Side-chain swaps in a minibinder against ribosomal protein bL21

The target is large ribosomal subunit protein bL21 from a Candidatus Kuenenbacteria bacterium.

Target sequence: MSKIAVVRTGGKQYVVKEKDTIKAEKLNLNVGDKLDLEVLMLGEEDGSKVEVGQPVLSTKSKAKVVEQGRAKKIRVVHYKNKTRQHKVYGHRQPFTKLEIESLG

Starting binder sequence: GKLSEEEKRRIAAQMAAAIDELLERGESLDVMIEFAKSIGALRFFRAYRKALPKPSPRADEILARLQ

The predicted pose of the binder on its target:
């Protein structure tokens, strides 16, 4: 029987199953570190059991850091007056990739 | 164990309340709709809507998104 959860980390929510990976806002953790994620909802795929948090459940999802990285760079060019000025325009959003080990 | 009609209504009411709270914080309901679809919650929201004494725009929106 497959469980599905809504977990929250970094102010964002994700629908996950065990062994899913998600890219979350950067966490100051090392690859291999484990952490708990808030669980907002938890259910069986067939709907036979459903738990809804108010707003979070007391159980936690367990996850492991599998990667620390940055998204691809986006190049942005700004012009000021008739003088060319280049500020740092590359932005690579840092992320932490997490593997879901258990849902709750 | 299959869920009774009352349990289906209660679950949908709880999900709708959780969605309301998330929307008040400026969060999207897309993830909650995805979850509801993944567990087959359309029948829960149908039972819930049928039991409401008056129209609920939130219930109608959720149902429209699930169908």

All structures and outcomes here are computed by structure prediction, not measured, and real binding may differ.

The first trial makes the binder swaps Q14K, E21G and I39F. Q14 rests on target V52, E21 grazes target P55, and I39 lies against target G43 and V50. Checked in silico, the variant looks like a major downgrade, and the starting design remains the running best. No reliable binding position emerges. Phenylalanine may crowd the site at 39, or glycine may loosen the first helix.

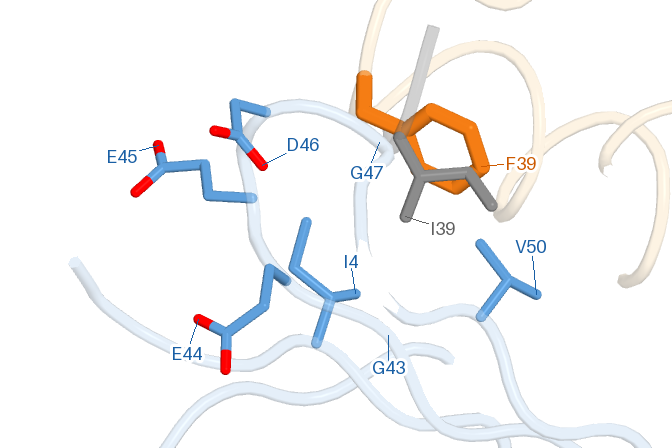
I39F near target I4, G43 to G47 and V50, with the old side chain gray, the new one orange and the target's residues blue. The close-ups each come from a single predicted structure, whose polar contacts are dashed; the discussion ignores those that don't recur across predictions.

The next trial combines Q14E, L23V and M32L. Q14 contacts target V52, L23 has no steady partner, and M32 sits on target V6 and M41. For the binder in complex with the target, this is predicted to be an affinity-enhancing change, and it becomes the running best. L32 keeps methionine's partners, while E14 only brushes V52. Binder M15 moves from target M41 to V50, A18 gains target V52, I19 gains target M41, and R25 is no longer close to the like charge of target R8. The first helix may be better seated, though no single swap can be credited.

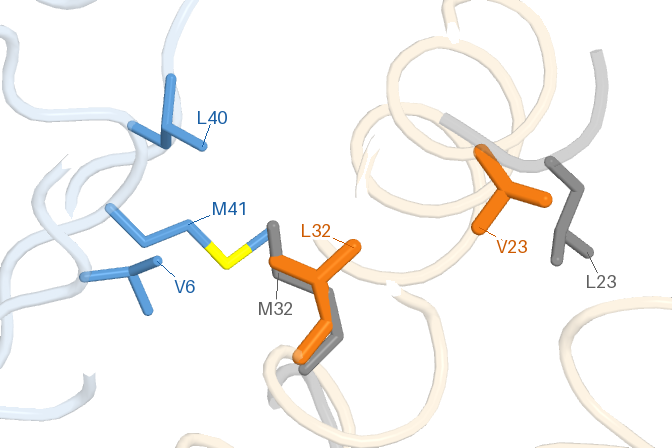
M32L and L23V with target V6, L40 and M41.

L3F, E34R and F35A are tried together. L3 skims target G47 and S48, E34 touches target V15, and F35 spans target I4, A5, V6, M41 and L42. The variant is a drop, predicted to bind far worse. It cannot be placed with confidence, plausibly because alanine leaves bare the hydrophobic patch that the ring covers.

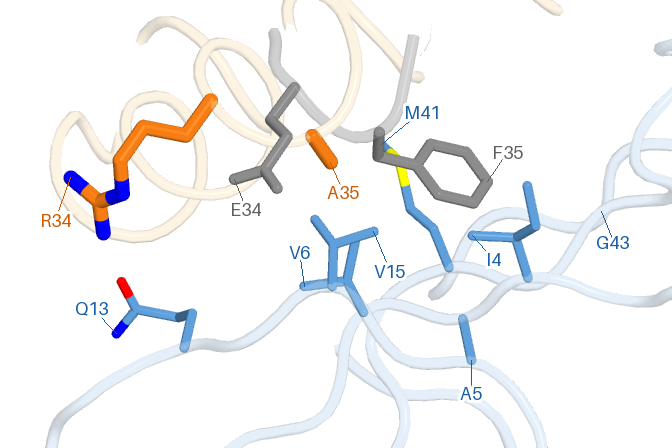
F35A and E34R, overlaid on the earlier pose, with target I4, A5, V6, Q13, V15, M41 and G43.

I11T, L22I and V31P alter binder residues that meet, respectively, target V50, target L40 and P55, and target Q13 and Y14. Once they are introduced, the binder is expected to become much weaker. Its position is unresolved. Proline may distort the second helix, and threonine puts a hydroxyl into a nonpolar contact.

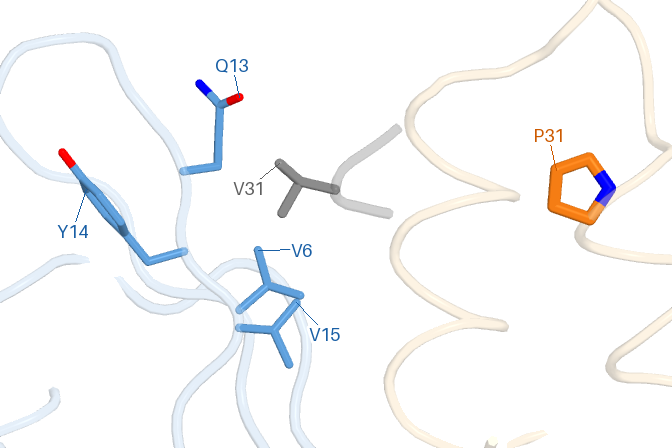
V31P, overlaid on the earlier pose, with target V6, Q13, Y14 and V15.

E27F comes with L32V and F44Y. In the running best, E27 forms a salt bridge with target R8, hydrogen-bonds to target Q13 and touches target L40. L32 covers target V6 and M41, and F44 lies on target G47. Checked in silico, this looks like a severe downgrade. The binder shifts, bringing F27 against target L40, M41 and V52. V32 scarcely reaches target M41, Y44 has no steady partner, and binder I11, M15 and A18 lose target V50 and V52. The new hydrophobic contacts apparently cannot repay these losses and the missing polar anchor.

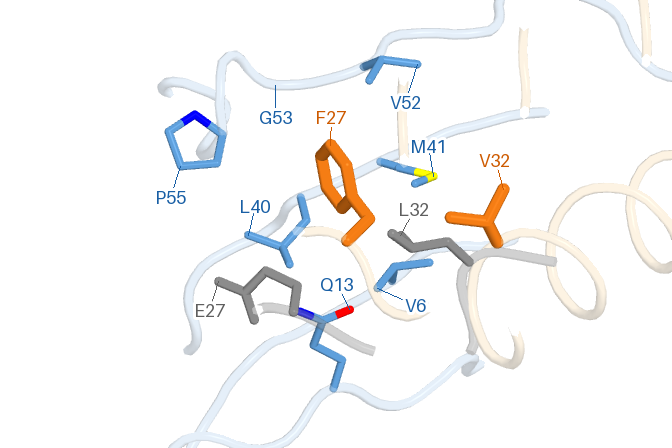
E27F and L32V with target V6, Q13, L40, M41, V52, G53 and P55.

The next trial is A18G, E27R and G40W. A18 rests on target V52, E27 pairs with target R8 and Q13, and G40 grazes target E45. In the modelled complex, the change is strongly affinity-reducing. No dependable pose is found. Arginine at 27 would face another positive charge, and tryptophan may not fit a loop position held by glycine.

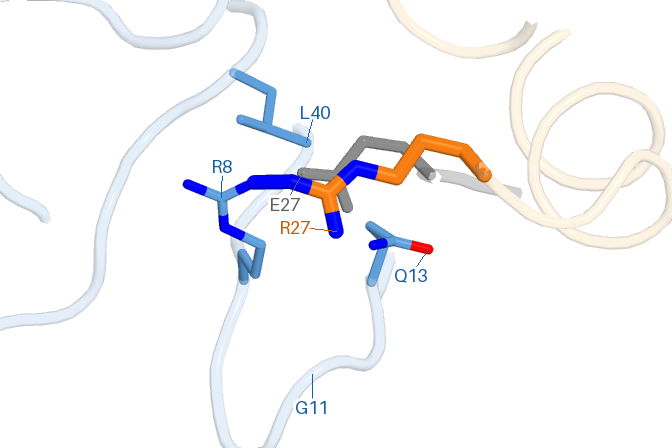
E27R with target R8, G11, Q13 and L40.

R25T and E34I replace side chains that lean on target P55 and V15, respectively. This variant is a drop, with much poorer predicted binding. Its placement is uncertain, which the old contacts do little to explain. Both new residues are beta-branched and may suit their helices less well.

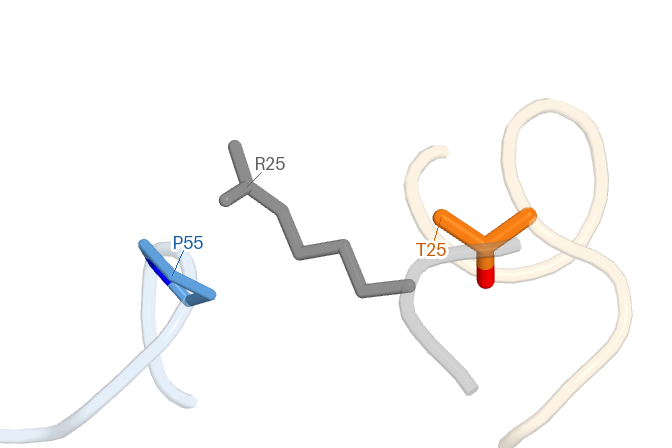
R25T, overlaid on the earlier pose, with target P55.

A18N, S38I and I39K follow. A18 touches target V52 and S38 touches target I4. I39 contacts target I4 and V50 and makes a backbone-to-backbone hydrogen bond with target G47. Once these swaps are made, the binder is predicted to be far weaker. It has no convincing pose, perhaps because asparagine and lysine bring polar groups onto hydrophobic surface.

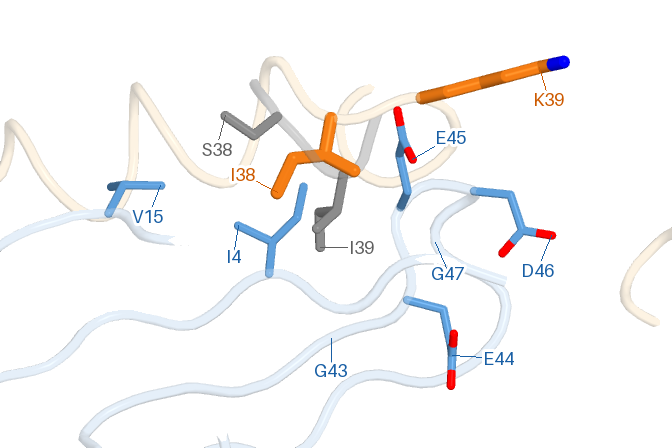
I39K and S38I, overlaid on the earlier pose, with target I4, V15 and G43 to G47.

E14P is paired with E27K. E14 brushes target V52, and E27 holds the salt bridge to target R8. In silico, the pair looks like a large downgrade. The binder finds no settled position. Proline probably disrupts the first helix, while lysine, like arginine before it, reverses the charge facing R8.

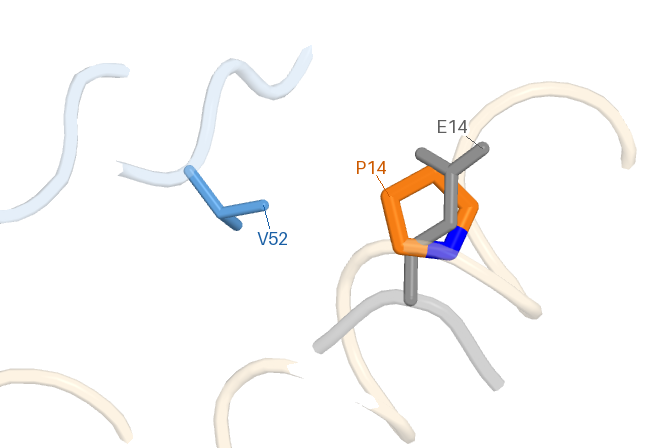
E14P, overlaid on the earlier pose, with target V52.

E27G and I39L change the partner of target R8 and Q13 and a residue lying on target I4 and V50. For the complex, the computed effect is a large reduction in affinity. G27 keeps only a faint touch on Q13. L39 contacts target I4, G43 and V50 without the backbone bond to target G47, and binder I19 loses target M41. Either missing polar link could contribute.

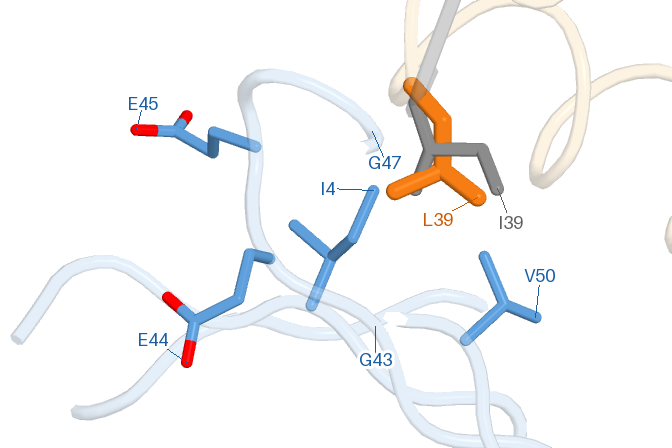
I39L with target I4, G43, E44, E45, G47 and V50.

A12G and E21K alter first-helix residues with no steady target contact in the running best. The variant is a keeper, predicted to bind better, and becomes the new running best. G12 still has no partner, K21 lightly touches target Q54, and binder R25 is again near the like charge of target R8. These contacts do not explain the gain. Replacing an acid with lysine may suit a target face with several acidic residues.

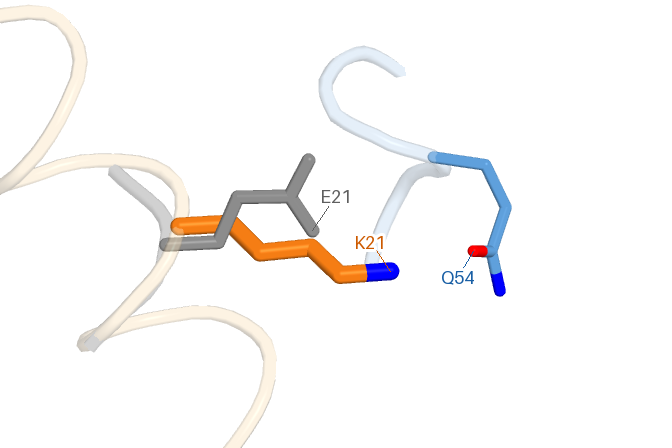
E21K with target Q54.

K21S and S38L replace the light touch on target Q54 and a small residue against target I4. Once both are introduced, the binder is predicted to become weaker. S21 has no steady contact, and L38 meets I4 just as serine does. The extra bulk gains no new partner, and losing the lysine may also cost something.

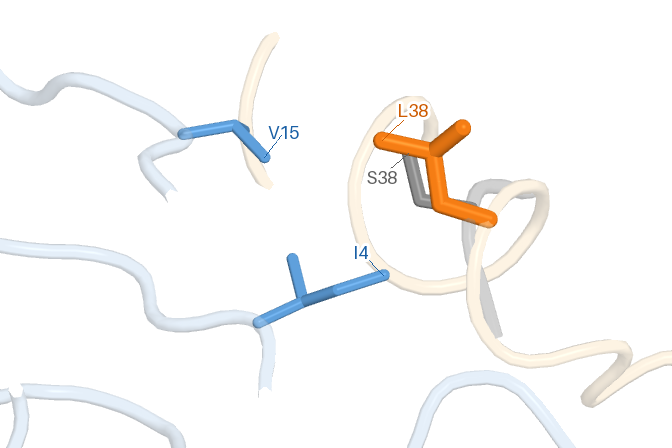
S38L with target I4 and V15.

L3F returns with I39Y. L3 skims target G47 and S48, while I39 contacts target I4 and V50 and bonds to the backbone of target G47. Checked in silico, the result looks like a steep downgrade. F3 settles on G47 and S48. Y39 touches target I4, G43, E44, G47, K49 and V50, with hydrogen bonds to the backbone of G47 and K49, and binder K21 bonds to target Q54. However, binder I11, I19 and L32 lose target V50, M41 and V6, respectively. The larger residues may gain local contacts at the expense of the overall hydrophobic fit.

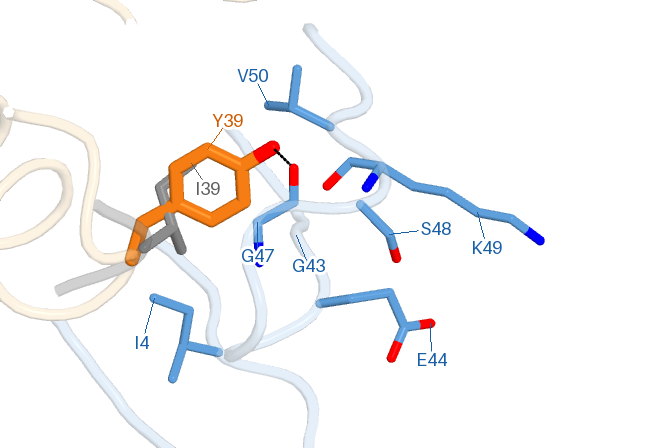
I39Y with target I4, G43, E44 and G47 to V50.

The next trial joins E14A, L22I and E34F. E14 grazes target V52, L22 lies across target L40, M41 and P55, and E34 touches target V15. For the binder with its target, this is modelled as a sharply affinity-reducing change. As in the earlier trial containing L22I, no trustworthy pose results, so leucine's shape may matter, though the swap is never tested alone.

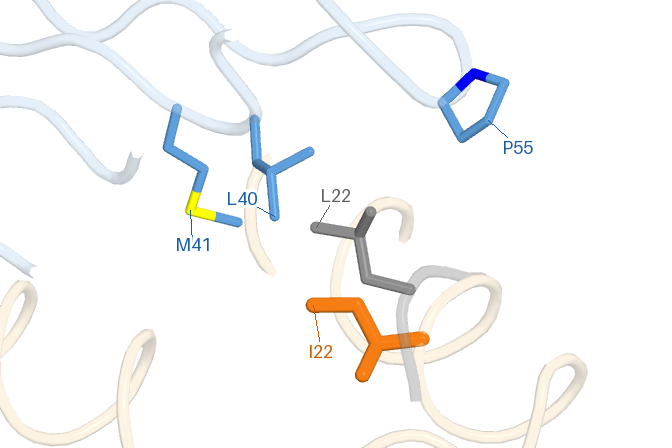
L22I, overlaid on the earlier pose, with target L40, M41 and P55.

M15Y and L22V change the residues resting on target V50 and on target L40, M41 and P55. The variant is a drop, expected to bind far worse. Y15 keeps V50 and hydrogen-bonds to the backbone of target G47, but V22 has no steady contact. Binder I11 moves from target V50 to S48, I19 loses target M41, and V31 gains target V6. Valine seems too short for leucine's site, and tyrosine may displace the helix.

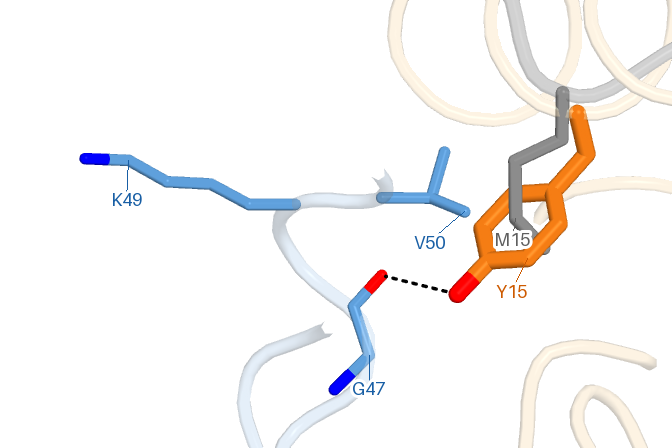
M15Y, with the old binder overlaid on the new pose, beside target G47, K49 and V50.

E14A is combined with F44R. E14 only brushes target V52, and F44 lies against target G47. Once these are introduced, the binder is predicted to be much weaker. The complex is left undefined. Arginine may be a poor substitute for a flat ring against glycine, although both variants carrying E14A fare badly.

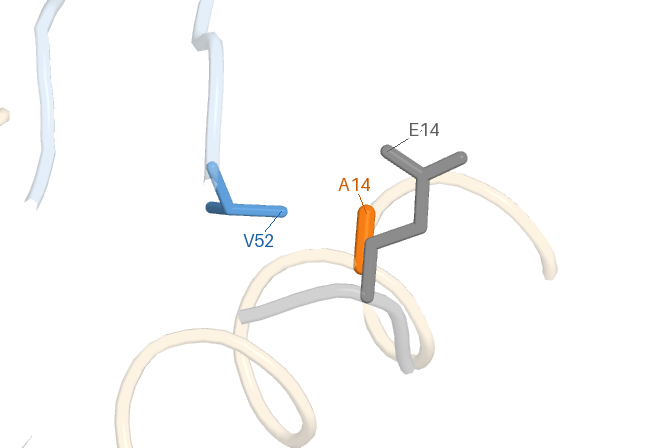
E14A, overlaid on the earlier pose, with target V52.

E34I and I39L are tried together. E34 touches target V15, and I39 meets target I4, V50 and the backbone of G47. In silico, this looks like a major downgrade. I34 keeps V15, and L39 contacts target I4, G43, E45 and V50, while binder M15 regains target M41. As in the other I39L variant, the G47 bond and binder I19's contact with M41 disappear, suggesting that leucine seats the binder differently.

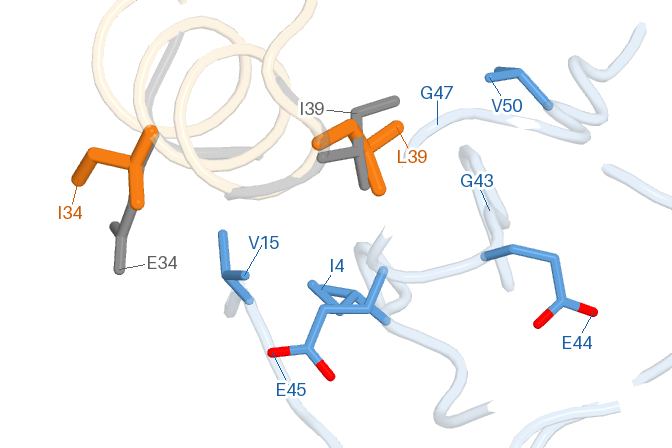
I39L and E34I with target I4, V15, G43, E44, E45, G47 and V50.

The overall best design carries A12G, Q14E, E21K, L23V and M32L. It is predicted to bind far better than the start, with a confidently modelled interface.

Final binder sequence: GKLSEEEKRRIGAEMAAAIDKLVERGESLDVLIEFAKSIGALRFFRAYRKALPKPSPRADEILARLQ

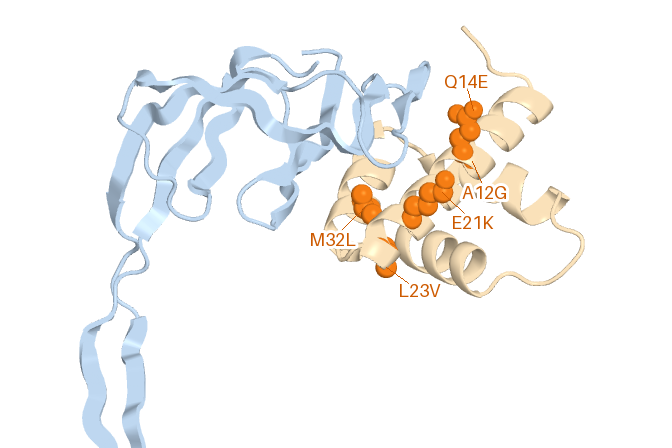
The final complex, with the target pale blue, the binder pale orange and side chains that differ from the start as orange spheres.

The predictions favor a closely fitted hydrophobic surface against the target's strands. Binder F35 supplies an aromatic ring over target I4, A5, V6, M41 and L42, with L32 on target V6 and I39 on target I4 and V50. Along the first helix, nonpolar I11, M15, A18, I19 and L22 cover target V50, V52, M41, L40 and P55. At the edges, the favored design has acidic E27 facing target R8 and Q13, V31 on target Q13 and Y14, E34 on target V15, F44 on target G47, and R43 bonded to the backbone of target D46.

The predictions disfavor variants that remove or reverse the charge at binder position 27, shrink F35, put beta-branched residues at 22, replace I39 or E34, or place proline in a helix. Both gains leave those residues alone, combining a conservative interface swap or a charge change with swaps at the margins. Because every trial changes several residues at once, these preferences for individual positions remain inferences.